Client: Which surface does this antibody Fv cover on its target, a bacterial addiction module toxin of the HicA family?

The target sequence is: MAIDYSNLLGLTARKLITALEKDGFILQRQKGATRLFRHHDGRRVTMHVHKPGQTLKIGTLKEIIENEAQWEEDDLKRLKLLT

The starting design is: VH: EVQLVESGGGLVQPGGSLRLSCAASGFIPKNYTDNWVRQAPGKGLEWVGEIIYTKTITTTHYAESVKGRFTISRDDSKNSLYLQMNSLKTEDTAVYYCAREDPRRGRKNENYEYLNPWGQGTTVTVSS VL: DIVMTQTPLSLSVTPGQPASISCKSSQSLTNRNGHAYLNWVLQKPGQSPQRLIYEASKRSSGVPDRFSGSGSGTDFTLKISRVEAEDVGVYYCMQTMGDYTFGQGTKLEIK

Backbone model:
Amino acid sequence: MAIDYSNLLGLTARKLITALEKDGFILQRQKGATRLFRHHDGRRVTMHVHKPGQTLKIGTLKEIIENEAQWEEDDLKRLKLLT
Amino acid sequence: EVQLVESGGGLVQPGGSLRLSCAASGFIPKNYTDNWVRQAPGKGLEWVGEIIYTKTITTTHYAESVKGRFTISRDDSKNSLYLQMNSLKTEDTAVYYCAREDPRRGRKNENYEYLNPWGQGTTVTVSS
Amino acid sequence: DIVMTQTPLSLSVTPGQPASISCKSSQSLTNRNGHAYLNWVLQKPGQSPQRLIYEASKRSSGVPDRFSGSGSGTDFTLKISRVEAEDVGVYYCMQTMGDYTFGQGTKLEIK
Repeated sequence: MAIDYSNLLGLTARKLITALEKDGFILQRQKGATRLFRHHDGRRVTMHVHKPGQTLKIGTLKEIIENEAQWEEDDLKRLKLLT
Repeated sequence: EVQLVESGGGLVQPGGSLRLSCAASGFIPKNYTDNWVRQAPGKGLEWVGEIIYTKTITTTHYAESVKGRFTISRDDSKNSLYLQMNSLKTEDTAVYYCAREDPRRGRKNENYEYLNPWGQGTTVTVSS
Repeated sequence: DIVMTQTPLSLSVTPGQPASISCKSSQSLTNRNGHAYLNWVLQKPGQSPQRLIYEASKRSSGVPDRFSGSGSGTDFTLKISRVEAEDVGVYYCMQTMGDYTFGQGTKLEIK
């Protein structure tokens, strides 16, 4: 099911990181602003975080959600990123 | 099916340099992680470092024992991974393996494997 | 780095008998949901390493069900219910929570 990203505009790095941790990701490594999150099933999320309150551009959100975290719409609802 | 073949090993003096190659065949994913792992003679496995390649970020990480001396890189035109080893020490003597991870397989994909496949290894001897 | 300690370092087993290998980590490898960042790898004689077990207890594709993994926190175990000749090699535990580290290895021999 395609994700409607218009409902994710303004999503902060803090909220996304909380969702990653809720889904079982851990912070494996941090180098400057670059964060590497690992899931025990082998998934990996890499992102630049300068401030927890920063928002993410839609292209960055799509890459993280679809290709790295590999979430679908039902996951976003379970993780409280969508209603 | 991906196959990895290491090459470039040999005899080198302490303080010298050597470049190892890992040629990948079959499948070249856009998002992947490649690793170098080494095994000293009669010893166990030691992780050397990784290169993580995503659509938006490429980053490398190294074991403390090699940080500042070794550099991992890739050449997409040759489907190859490299390990540049500088300032070599006798304790760097080992068989060096490359191993791949493909996180694109998805969380429900039962075919995902950490560090699989591995190459057959290439031997580096650092000796006076 | 997370230190991984295996016992025993060498194991000689009569064919058909069970084998058990212990792996201890210097810190917990289990997240708060109970999932472990612990793998088992086998290096058969003259071969490159290959994975046997991931997430402490899940068998990789093609691994016979006589291999089983268990454990949590800092203590993990690999068991072979009936050792066969093809099981000879060196077994390593490996963690993926931080920079990858391996145990010292356990050499399994027949007899």

Consultant: It covers arginine-rich strands, adjoining loops and an acidic helix. All structures and binding effects here are a prediction model's presumably reasonable guesses, not measurements. Binder residues carry HC or LC, for heavy or light chain; unlabelled residues are the target's. Numbering is sequential along each chain.

Client: HC Thr56, in CDR-H2, only grazes Glu63. Is HC T56L predicted to bind better, worse or the same as the start?

Consultant: Far better, and it becomes the best design so far. Leucine rests against Thr60, Glu63 and Ile64, probably burying helix surface that threonine leaves open. HC Thr54 and HC Arg105 also gain hydrogen bonds.

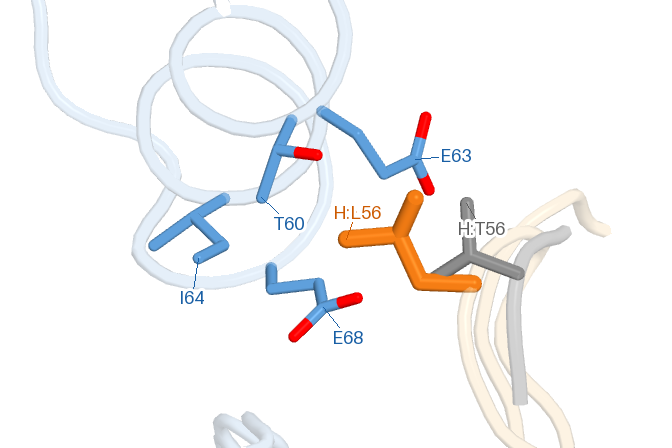
HC T56L beside Thr60, Glu63 and Ile64, with the old side chain gray, the new one orange and target residues blue. The close-ups each come from a single predicted structure, whose polar contacts are dashed; the text goes by what most predictions agree on, which may be fewer bonds.

Client: HC Arg105, in CDR-H3, hydrogen-bonds to Gln70 and forms a salt bridge with Asp75. Does HC R105L push predicted affinity up or down?

Consultant: Down, so arginine stays. Leucine finds no lasting contact, presumably because this polar patch offers little to a hydrocarbon side chain.

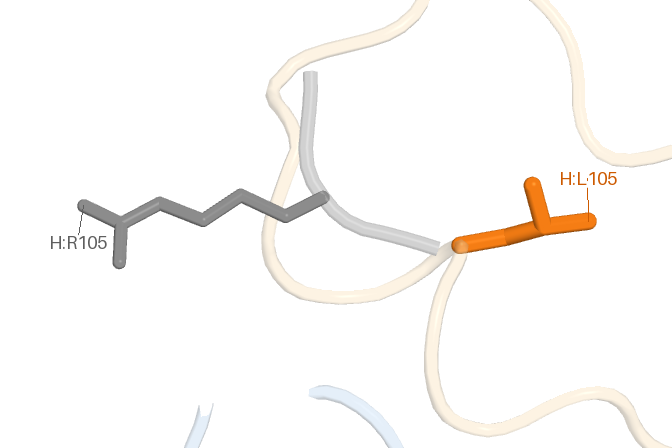
HC R105L, with the old binder laid onto the new pose.

Client: HC Thr59 brushes Thr34. LC Tyr37 lies against Ile26, Arg38, His39 and His40 and hydrogen-bonds to the Gly24 backbone. What happens with HC T59M + LC Y37F?

Consultant: Predicted binding improves, making this the best design so far. Methionine settles on Thr34 and Leu36, while phenylalanine keeps the ring contacts without the hydrogen bond. Fuller coverage of the strands may explain the gain, though the mutations arrive together.

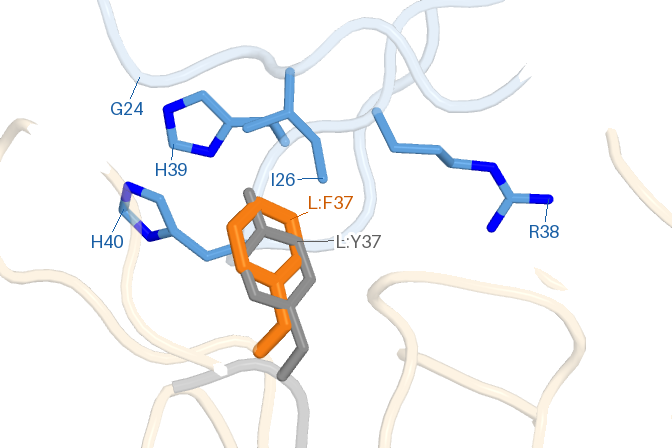
LC Y37F beside Gly24, Ile26, Arg38 and His40.

Client: HC Ile57 touches Thr34, Thr46, Met47 and His48; HC Tyr112 has no stable partner now. What happens when the binder carries HC I57V + HC Y112Q?

Consultant: Modelled binding stays level, and neither is kept. Valine holds only Thr46, and glutamine makes no lasting contact. A smaller nonpolar residue apparently suffices at HC 57.

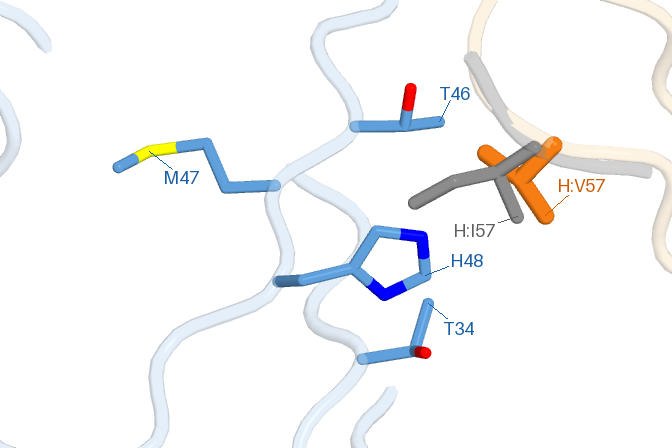
HC I57V beside Thr34, Thr46, Met47 and His48.

Client: LC Thr96, in CDR-L3, hydrogen-bonds to Gln28 through its backbone. Does LC T96I improve binding?

Consultant: No, it's predicted to be roughly neutral and is dropped. The backbone now bonds to Arg38 too, but HC Glu50 and HC Thr54 lose contacts, so the changes may cancel.

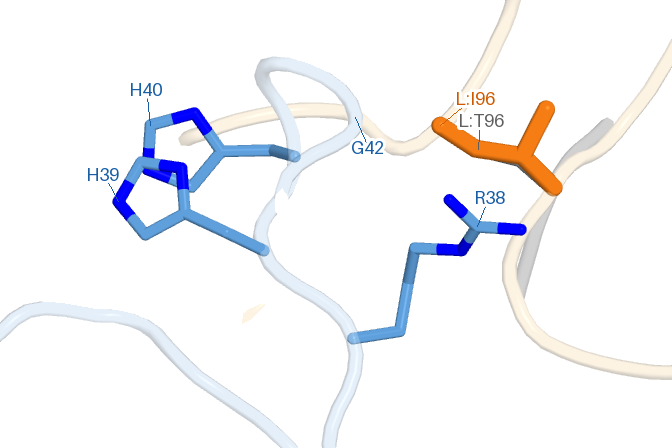
LC T96I near Arg38, His39, His40 and Gly42.

Client: HC Lys55 leans on Glu63 in the helix. What does HC K55D do to the strength of the complex?

Consultant: Weakens it in the prediction, so lysine stays. Aspartate puts a negative charge beside Glu63, probably repelling it, and HC Leu56 loses Ile64.

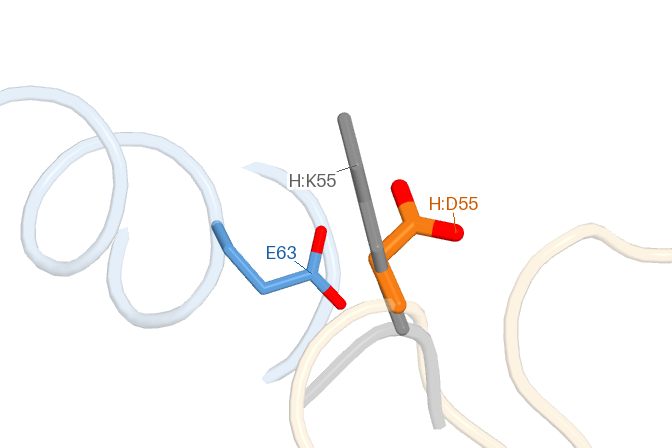
HC K55D beside Glu63.

Client: HC Arg105 holds Gln70 and Asp75, and LC Arg32 touches Glu21. Is HC R105K + LC R32T better, worse or the same as the best design so far?

Consultant: Worse for predicted binding, so both are dropped. Lysine merely skims Gln70 and loses the salt bridge, while threonine leaves Glu21. Positive charge alone may not replace arginine's branched hydrogen-bonding group, though either mutation could be responsible.

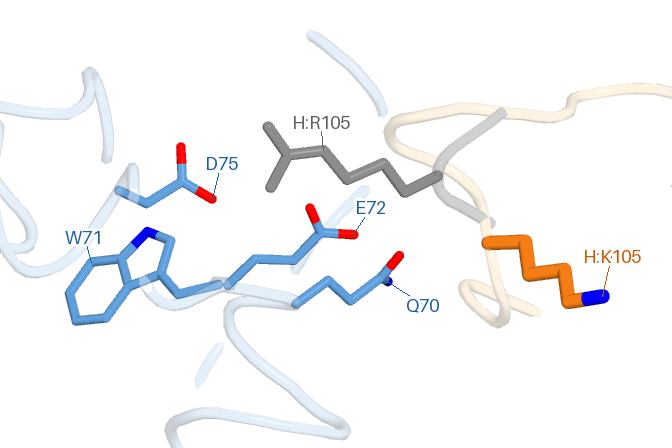
HC R105K near Gln70, Trp71, Glu72 and Asp75.

Client: In CDR-L1, LC Arg32 meets Glu21 and LC His35 meets His40. Does LC R32V + LC H35V move computed affinity up or down?

Consultant: Neither direction, it seems, and the pair isn't kept. LC Val32 hardly reaches Glu21, while LC Val35 still touches His40. Neither original side chain looks essential.

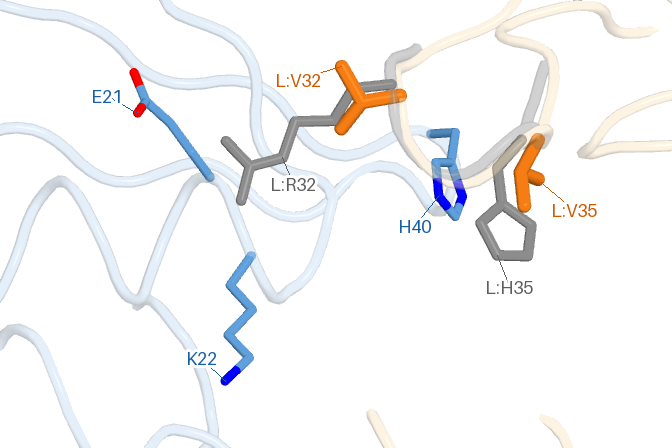
LC R32V + LC H35V near Glu21, Lys22 and His40.

Client: HC Asn31 hydrogen-bonds to Glu63, and LC Asp99 forms a salt bridge with Arg29. What if we go with HC N31K + LC D99Y?

Consultant: Predicted binding gets far weaker, so both are discarded. Lysine gains a salt bridge with Glu63, but tyrosine only rests against Arg29, and HC Leu56 loses Glu63 and Ile64. The lost charge pair and looser helix packing could both contribute.

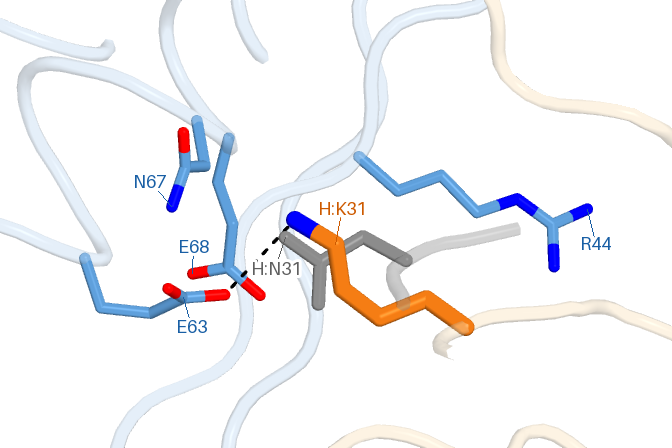
HC N31K near Arg44, Glu63, Asn67 and Glu68.

Client: HC Tyr32 makes a backbone hydrogen bond to Arg44. HC Pro103 makes one to Gln70 and sits on Gly42 and Arg43. What happens with HC Y32D + HC P103L?

Consultant: Binding is expected to deteriorate, so neither stays. Aspartate scarcely meets Arg44, leucine lies against Arg43 and Arg44, and both backbone bonds disappear. Proline's rigidity may help position CDR-H3, but this pair cannot establish that.

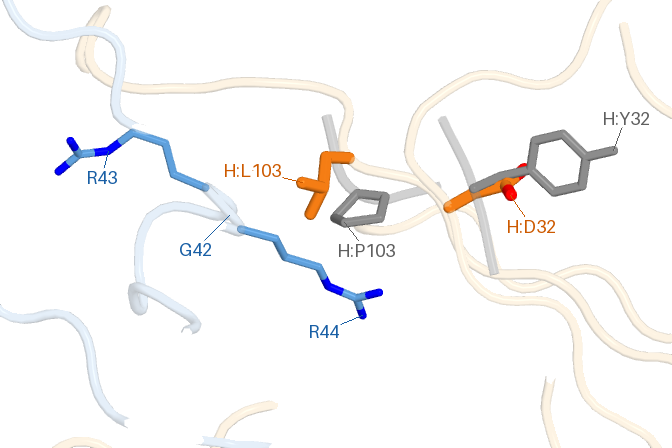
HC Y32D + HC P103L near Gly42, Arg43 and Arg44, with the old binder laid onto the new pose.

Client: HC Ile52 contacts Leu36 and Arg44, while LC Phe37 covers Ile26 and Arg38 through His40. Does HC I52F + LC F37I improve binding?

Consultant: No, predicted binding is far worse, and both are rejected. No reliable pose emerges, so contacts cannot explain it. Crowding at HC 52 and losing the ring at LC 37 are both possibilities.

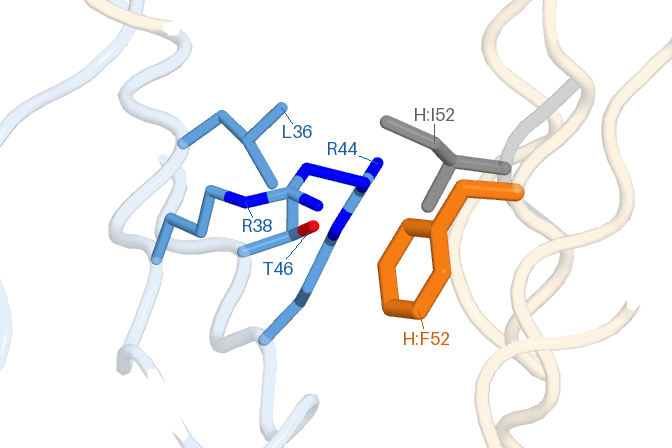
HC I52F with Leu36, Arg38, Arg44 and Thr46.

Client: Back to HC Lys55, against Glu63. What does HC K55N do to the complex's predicted strength?

Consultant: Nothing notable, so lysine remains. Asparagine still touches Glu63 and adds a backbone hydrogen bond to Glu68. This suggests that aspartate's trouble is its negative charge, with positive charge optional here.

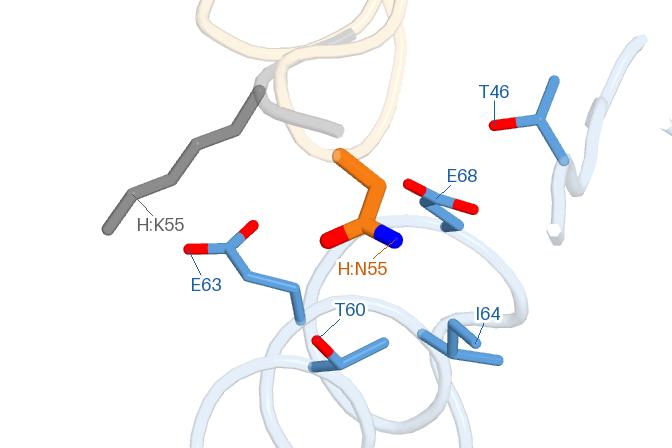
HC K55N near Thr60, Glu63, Ile64 and Glu68.

Client: HC Glu101 forms a salt bridge with Arg38, as LC Asp99 does with Arg29. Is HC E101Y + LC D99Q predicted to bind better, worse or the same?

Consultant: Worse, so both acids stay. The replacements make only glancing contacts, and HC Glu50 also loses its bridge to Arg29. These arginines seem to prefer acidic partners, though the individual costs are unresolved.

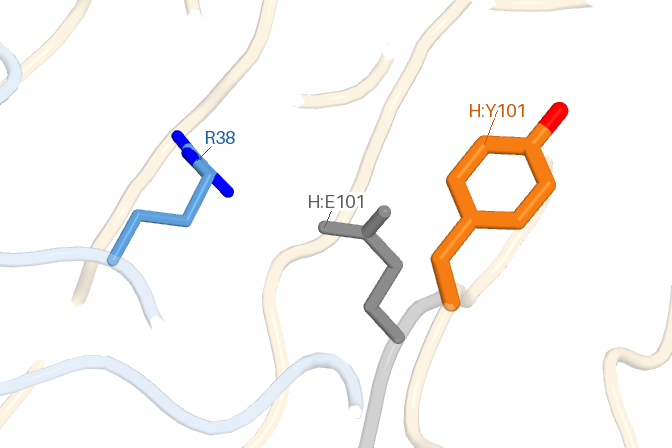
HC E101Y beside Arg38.

Client: LC Arg32 rests on Glu21. I'd welcome your opinion on whether LC R32I alone pushes affinity up or down.

Consultant: Neither, by the prediction, and it isn't adopted. Isoleucine lets go of Glu21 at no evident cost, which points toward HC R105K as the likelier problem in the earlier pair.

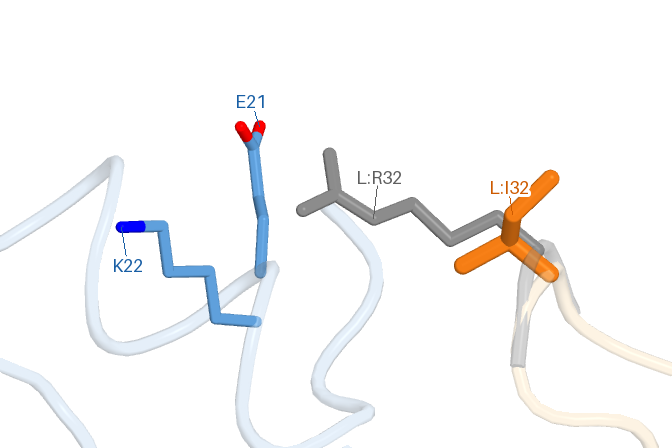
LC R32I near Glu21 and Lys22.

Client: And what happens with HC R105N, replacing the arginine that holds Gln70 and Asp75?

Consultant: Modelled binding gets weaker, so arginine stays again. Asparagine just brushes Gln70 and has no salt bridge. Alongside leucine and lysine, this suggests that the site rewards arginine's combination of reach, charge and hydrogen bonding.

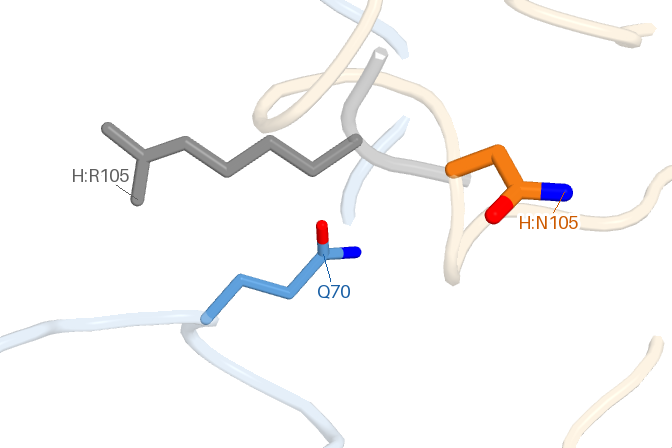
HC R105N near Gln70, with the old binder laid onto the new pose.

Client: LC His35 touches His40. LC Met97 touches Ile26 and bonds to Gln28 through its backbone. What happens when the binder carries LC H35D + LC M97P?

Consultant: Predicted binding deteriorates sharply, and neither is kept. Those contacts survive and proline adds Arg38, but the pose shifts, costing HC Asn31 and HC Thr54 their hydrogen bonds. Proline may distort CDR-L3, or the new charge may fit poorly; local contacts don't settle it.

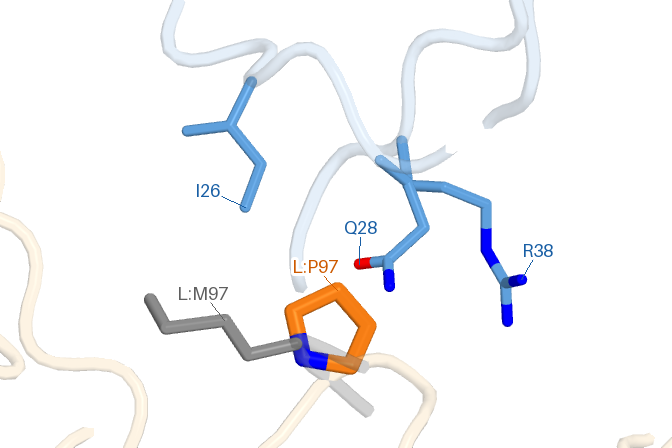
LC M97P beside Ile26, Gln28 and Arg38.

Client: HC Ile57 covers Thr34 and Thr46 through His48, while HC Glu113 has no regular partner. Does HC I57Q + HC E113I improve binding?

Consultant: No, it makes predicted binding worse, so both are dropped. HC Ile113 reaches Asp41 and Gly42, but glutamine only grazes Thr34. With valine apparently tolerated, HC 57 may need a nonpolar side chain, although HC E113I could share the blame.

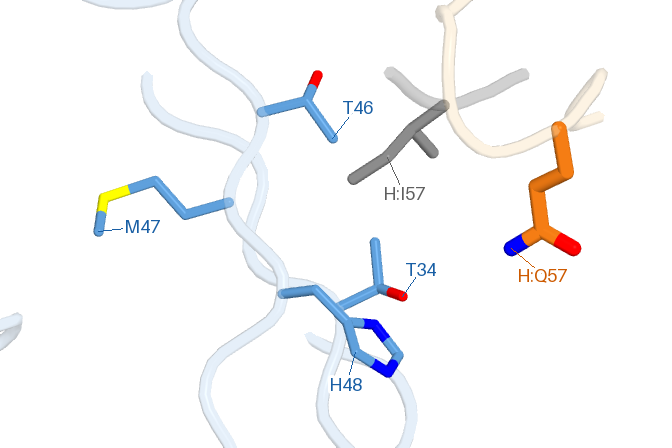
HC I57Q with Thr34, Thr46, Met47 and His48.

Client: HC Tyr112 lacks a stable contact, and LC Phe37 covers Ile26 and Arg38 through His40. What does HC Y112A + LC F37Y do to predicted strength?

Consultant: Nothing notable, so neither is adopted. Alanine stays unengaged, and tyrosine regains its Gly24 bond while two neighboring CDR-L1 hydrogen bonds vanish. Either ring seems acceptable, hinting that HC T59M supplies the earlier paired gain.

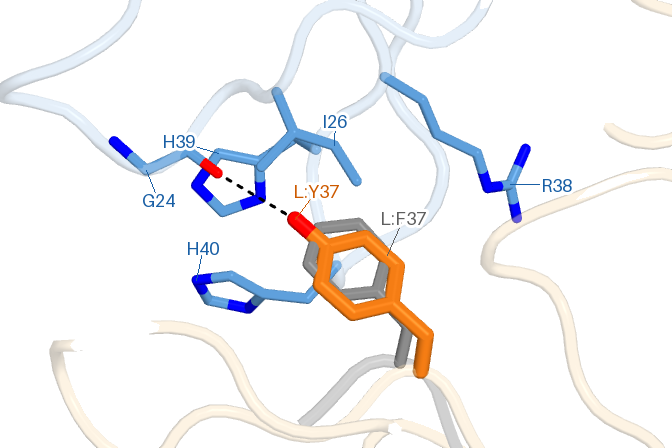
LC F37Y beside Gly24, Ile26, Arg38 and His40.

Client: Which design is best overall?

Consultant: HC T56L + HC T59M + LC Y37F. It is predicted to bind far better than the start, with moderate confidence in its interface.

Its sequence is: VH: EVQLVESGGGLVQPGGSLRLSCAASGFIPKNYTDNWVRQAPGKGLEWVGEIIYTKLITMTHYAESVKGRFTISRDDSKNSLYLQMNSLKTEDTAVYYCAREDPRRGRKNENYEYLNPWGQGTTVTVSS VL: DIVMTQTPLSLSVTPGQPASISCKSSQSLTNRNGHAFLNWVLQKPGQSPQRLIYEASKRSSGVPDRFSGSGSGTDFTLKISRVEAEDVGVYYCMQTMGDYTFGQGTKLEIK

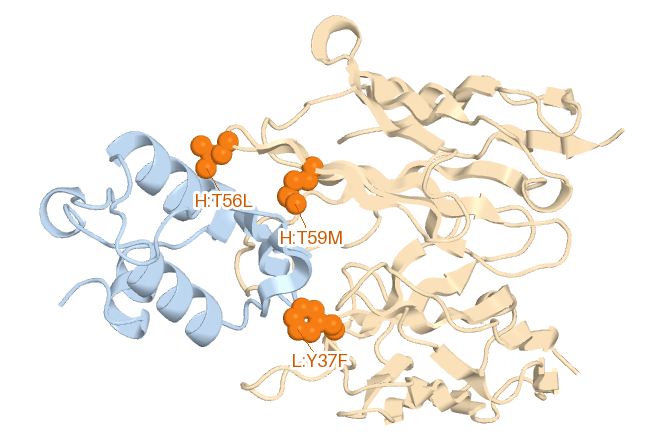
The final complex, with the target pale blue, the binder pale orange and side chains that differ from the start as orange spheres.

Client: What does this target want from a binder?

Consultant: The predictions favor a nonpolar CDR-H2, most clearly HC Leu56 against the helix, with HC Ile52, HC Met59 and isoleucine or valine at HC 57 over the strands. They favor HC Arg105 facing Gln70 and Asp75. Paired mutations more tentatively support acids at HC 101 and LC 99 opposite Arg38 and Arg29, and an aromatic ring at LC 37. CDR-L3 holds Gln28 through its backbone, while LC 32 and HC 112 appear tolerant.

They disfavor negative charge at HC 55 beside Glu63, replacing HC Arg105, and combinations that disturb the pose or trade established salt bridges and helix packing for new contacts elsewhere.